Scientist: The target is a polyubiquitin-like protein from jawed vertebrates, possibly a single domain. Its site combines hydrophobic strand residues with loops rich in polar and charged groups.

The target sequence is: MGKIFQVIIYGLRDEKIIIDLGSTEEEMNNTTVLELKTKIVLRLPGNSDSPEDLRLIFANKELKDSAKLSDYQIKDNSVILMILRLPGKN

The starting nanobody is: EVQLVESGGGLVQPGGSLTLSCAASGSISGINLMAWYRQAPGKKRELVAGIASSGRTNYMDSVKGRFTISRDNAKNSVYLQMNSLRAEDTAVYYCAAFKFQSPYDIRKYWGQGTLVTVSS

Colleague: Every structure and binding outcome here comes from computation, with nothing measured. Each candidate is compared with the template, the best design so far. Swaps always refer to binder residues.

Scientist: What does F100I+Y104T do? In CDR3, F100 rests against target I57, F58, A59 and L81, and Y104 against N77 and S78.

Colleague: It is predicted to bind worse. No reliable pose emerges. Smaller side chains may cover these surfaces poorly, but neither swap can be singled out.

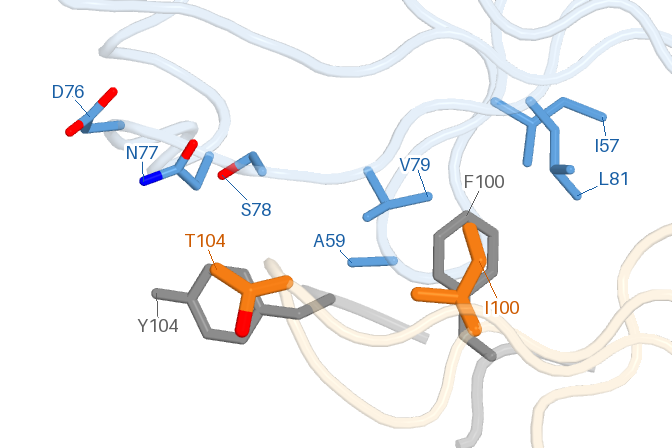
F100I+Y104T near target I57, A59 and N77, with old side chains gray, new ones orange and target residues blue. In every panel, a dashed line is a polar contact in that particular model; some don't hold up in repeat predictions, and the text doesn't count them.

Scientist: And R56L+K108R? In CDR2, R56 forms a salt bridge with target E62 and lies against R55. K108 pairs with target D14.

Colleague: The modelled interaction gets much stronger, making this the template. L56 touches target R55 and I83, while R108 keeps the D14 bridge. Trading charge repulsion for nonpolar contact plausibly outweighs losing E62, although R108 may contribute.

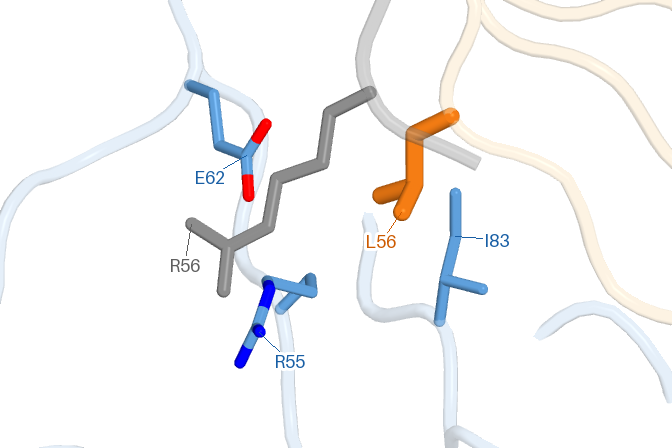
R56L beside target R55, E62 and I83.

Scientist: What about N32K+Y104N? N32, in CDR1, hydrogen-bonds to the target's A59 backbone and touches N60. Y104 covers target N77 and S78.

Colleague: Predicted binding is far worse, with no dependable pose. Lysine may fit poorly there, or the lost aromatic ring may matter.

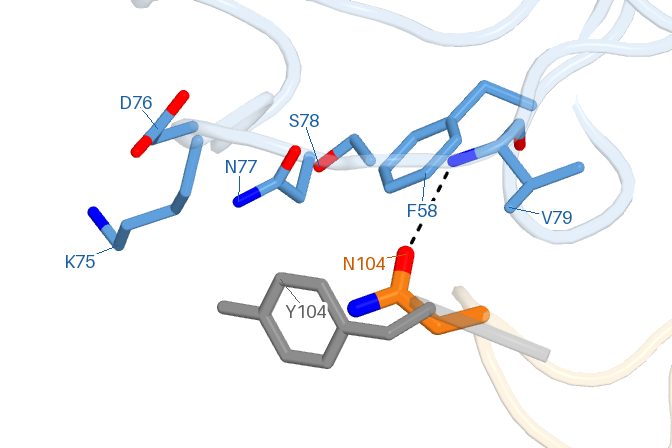
Y104N near target D76, N77 and S78.

Scientist: How does N32D+F100E fare? N32 has those same contacts, and F100 spans target I57, F58, A59, V79 and L81.

Colleague: The modelled interaction weakens. D32 meets target I57 and N60, and binder F98 gains target Y10. E100 exchanges the ring's packing for a hydrogen bond to the target's A59 backbone. Placing charge on this hydrophobic patch is probably costly.

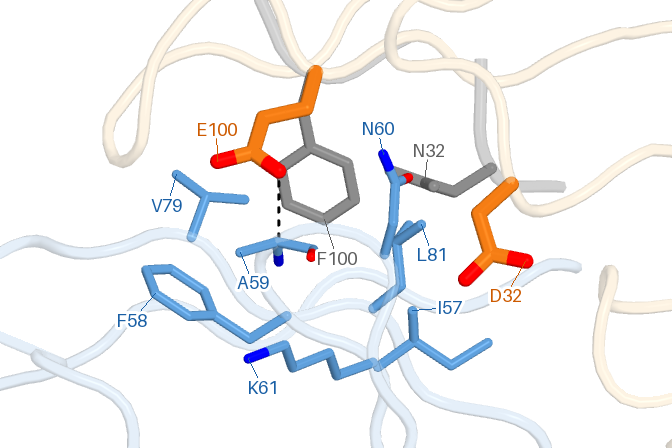
N32D+F100E among target I57, A59 and N60.

Scientist: And N58M+R108H? N58, in CDR2, touches target I83 and hydrogen-bonds to the L84 backbone. R108 bridges to target D14.

Colleague: Predicted binding is about the same, so the template stays. M58 reaches target L12, I83 and L86, and binder M60 meets target R13, but H108 has no stable partner. Added packing may offset the lost polar bonds.

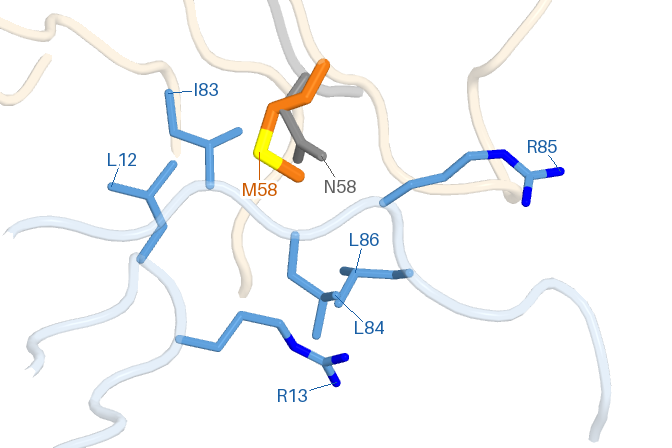
N58M beside target L12, I83 and L86.

Scientist: What happens with L56Q+R108M? L56 lies against target R55 and I83, and R108 pairs with D14.

Colleague: This candidate is predicted to bind much worse. Q56 retains only target R55, and M108 makes no lasting contact. Losing hydrophobic packing and a salt bridge together is the likely cause.

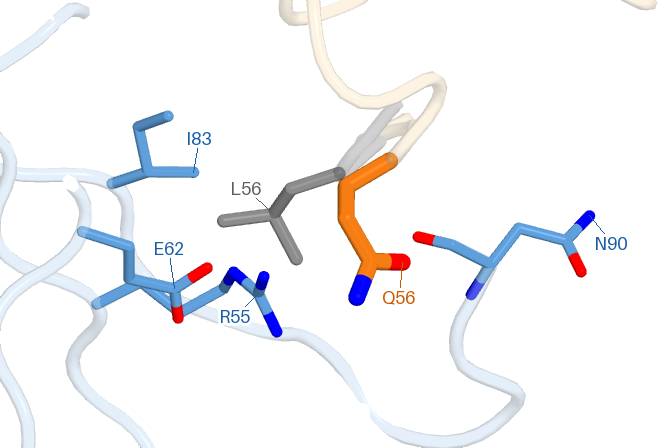
L56Q near target R55, E62 and I83.

Scientist: How about N58V+P103I? N58 contacts target I83 and the L84 backbone. P103, in CDR3, touches target F58 and shares a backbone hydrogen bond with V79.

Colleague: It is predicted to bind better and becomes the template. V58 keeps target I83 but loses the L84 bond. I103 preserves proline's contacts and adds target K75. Extra nonpolar contact may help, though the swaps' contributions cannot be separated.

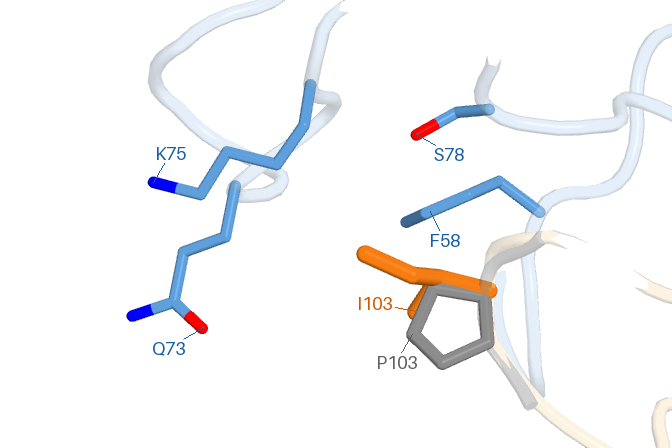
P103I beside target F58 and K75.

Scientist: And F100Y+I103S? F100 covers target I57, F58, A59 and L81, while I103 touches F58 and K75 and bonds to V79.

Colleague: The modelled interaction gets far weaker. Y100 hydrogen-bonds to the target's I57 and V79 backbones but leaves L81. S103 loses target K75, and binder N32 loses target I57. The new bonds apparently cannot repay the lost packing.

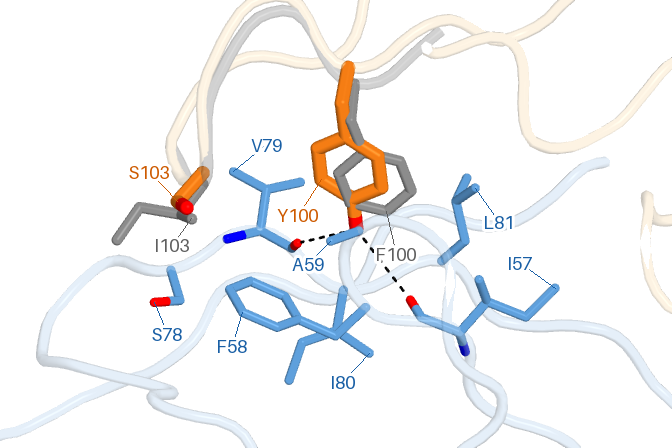
F100Y+I103S among target I57, F58 and V79.

Scientist: What of N32D+F100Q? N32 now touches target I57 and bonds to the A59 backbone, with F100 on its hydrophobic patch.

Colleague: Predicted binding hardly changes, and the template stands. D32 meets target I57 and N60. Q100 touches target F58 and hydrogen-bonds to the A59 and V79 backbones. Binder I106 gains target I80, while Y104 loses target S78. Neutral glutamine may suit this spot better than glutamate, though the templates differ.

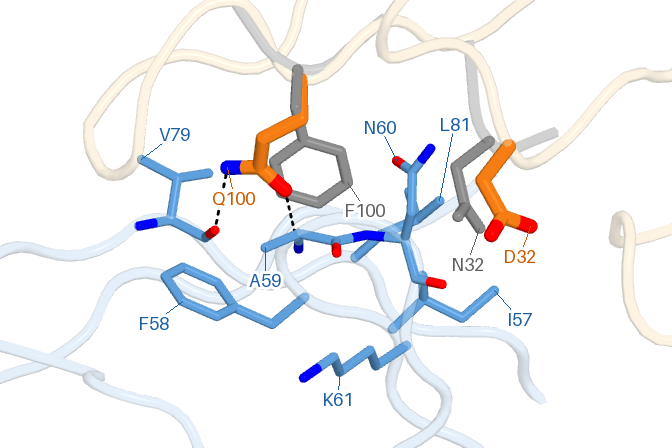
N32D+F100Q near target A59, N60 and V79.

Scientist: And D105E? In CDR3, D105 only grazes target V79.

Colleague: The modelled interaction is essentially unchanged, so D105 stays. Glutamate also just brushes V79, suggesting that extra length matters little at this edge.

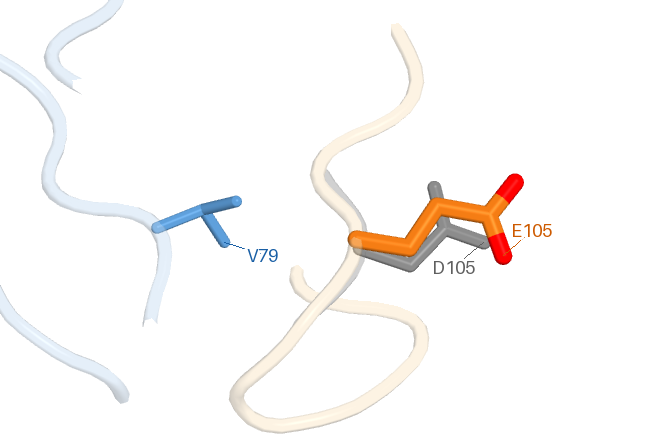
D105E beside target V79.

Scientist: What does N32Y+Y104G do? N32 contacts target I57 and A59, and Y104 lies along N77 and S78.

Colleague: It is predicted to bind far worse, and its placement is uncertain. Tyrosine could crowd the target loop, while glycine removes packing and may loosen CDR3.

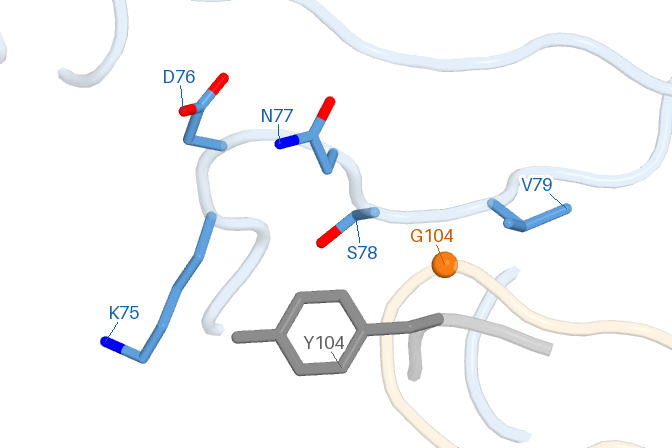
Y104G near target N77 and S78.

Scientist: How about L56Q+Y104R? L56 now touches target R55, I83 and R85, while Y104 still covers N77 and S78.

Colleague: A much weaker interaction is predicted. Q56 merely skims target R55 and E62. R104 touches target N77 and hydrogen-bonds to the D76 backbone, which seemingly cannot replace the lost packing.

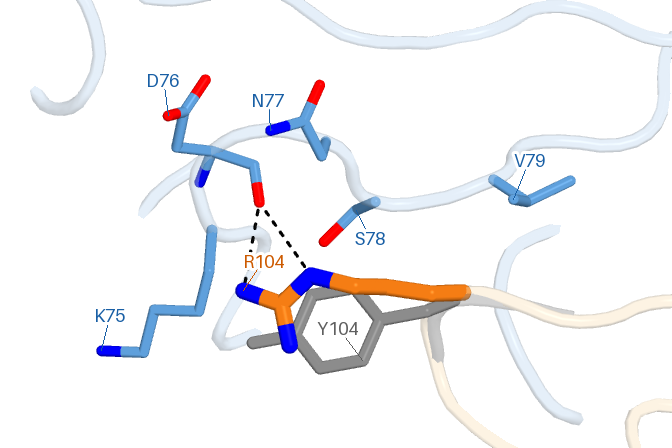
Y104R beside target D76, N77 and S78.

Scientist: And L33K+L56G? L33, in CDR1, nestles against target L12, L81 and I83, and L56 against R55, I83 and R85.

Colleague: Predicted binding gets far worse. There is no trustworthy pose, but lysine would bring charge into a hydrophobic cluster, and glycine would remove a side chain from its edge.

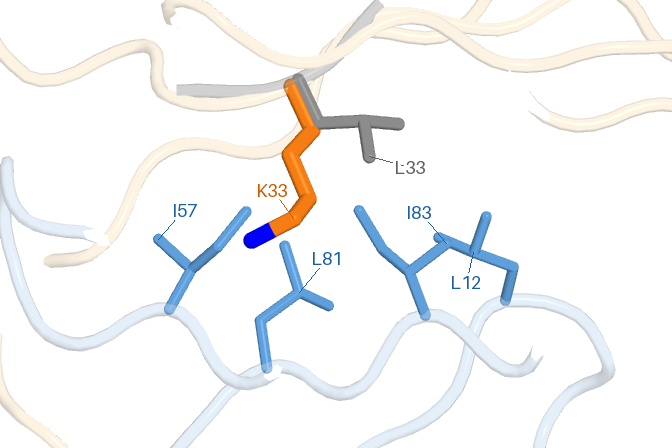
L33K laid onto the template's pose, near target L12, L81 and I83.

Scientist: What about N32K+I103W? N32 meets target I57 and A59, while I103 contacts F58, K75 and the V79 backbone.

Colleague: The modelled interaction weakens sharply, leaving no convincing pose. Either larger side chain might fit badly, and lysine might also be repelled by target K61.

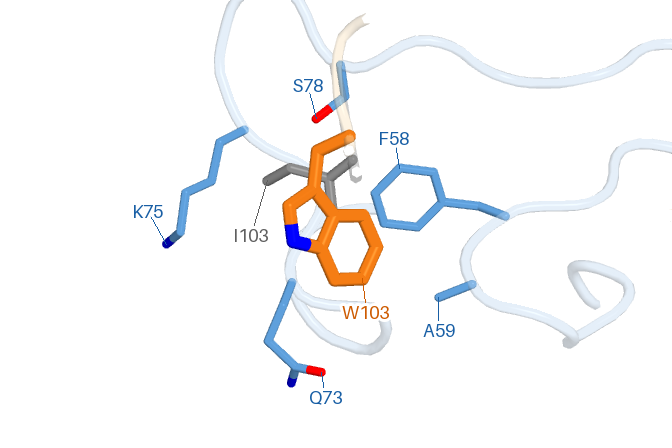
I103W near target F58 and K75.

Scientist: And I106L? In CDR3, I106 sits against target Y10, V79 and L81.

Colleague: This candidate is predicted to bind better and becomes the template. Leucine touches the same residues, so the contacts don't explain the gain. Its different branching may fit the strands more comfortably.

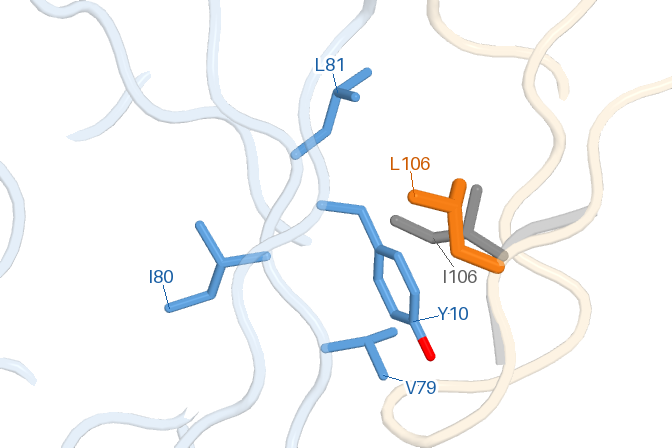
I106L beside target Y10, V79 and L81.

Scientist: How does F100R+R108N fare? F100 covers target I57, F58, A59 and V79, and R108 pairs with D14.

Colleague: Much worse binding is predicted. R100 touches target F58 and bonds to the V79 backbone, while N108 only brushes Y10. Other contacts shift too. Reduced packing and the missing salt bridge probably both contribute.

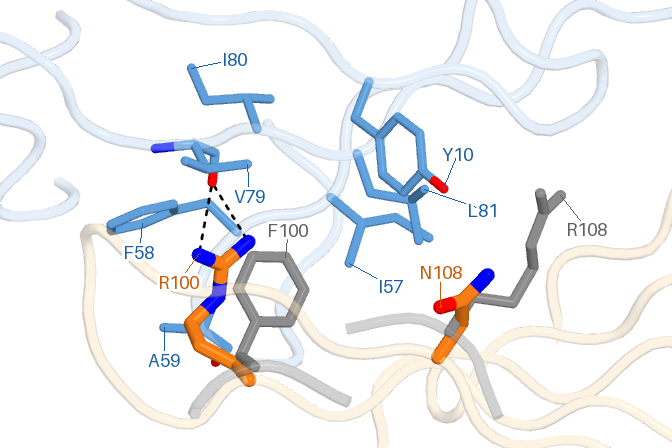
F100R+R108N among target Y10, F58 and V79.

Scientist: And L33M+S102H? L33 contacts target L12, L81 and I83, while S102, in CDR3, grazes V79.

Colleague: The modelled interaction gets far weaker. M33 keeps leucine's partners, H102 finds no steady one, and binder F100 loses target V79. These modest changes don't readily explain so large a drop.

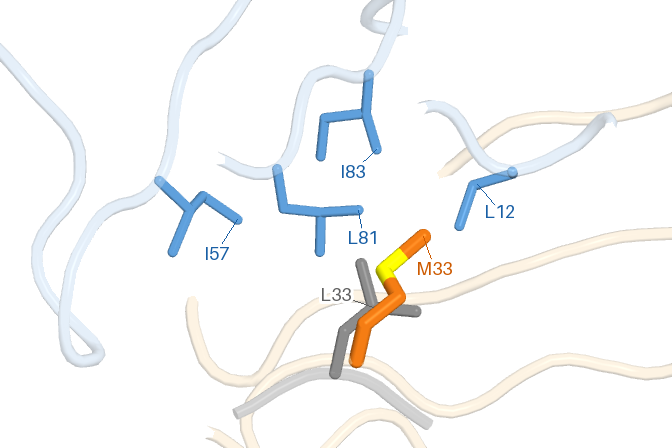
L33M beside target L12, L81 and I83.

Scientist: Which design is best overall?

Colleague: The one carrying R56L+N58V+P103I+I106L+K108R. It is predicted to bind far better than the start, with a confidently modelled interface.

Its sequence is: EVQLVESGGGLVQPGGSLTLSCAASGSISGINLMAWYRQAPGKKRELVAGIASSGLTVYMDSVKGRFTISRDNAKNSVYLQMNSLRAEDTAVYYCAAFKFQSIYDLRRYWGQGTLVTVSS

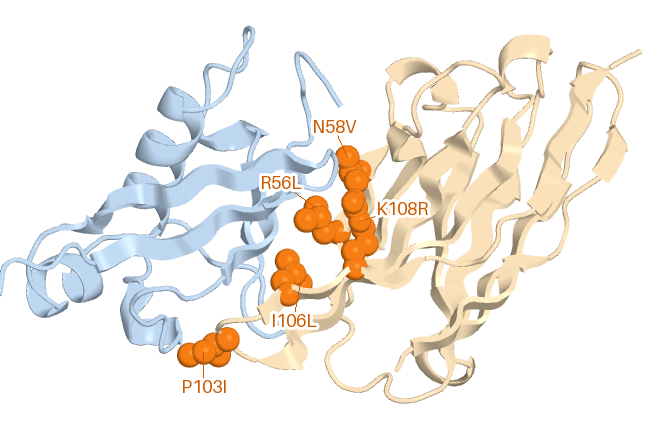
The final complex, with the target pale blue, the binder pale orange and side chains differing from the start as orange spheres.

Scientist: What does this target want from a binder?

Colleague: The predictions favor hydrophobic coverage of target L12, V79, L81 and I83, supplied by binder L33, L47, L56, V58, F98, F100 and L106. Leucine at 106 is the only gain isolated by a single swap. Around that core, they favor I103 against target F58 and K75, with its backbone bond to V79, and Y104 along target N77 and S78. A positive residue at 108 suits target D14, and binder Y37 hydrogen-bonds to the target's L12 backbone.

They argue against arginine, glutamine or glycine at binder position 56, charge at 33 or 100, large residues at 32, and replacing Y104, although these warnings all rest on paired swaps. Position 100 appears to suit phenylalanine, while tolerating glutamine alongside D32. Overall, the predictions favor keeping nonpolar packing over trading it for extra hydrogen bonds.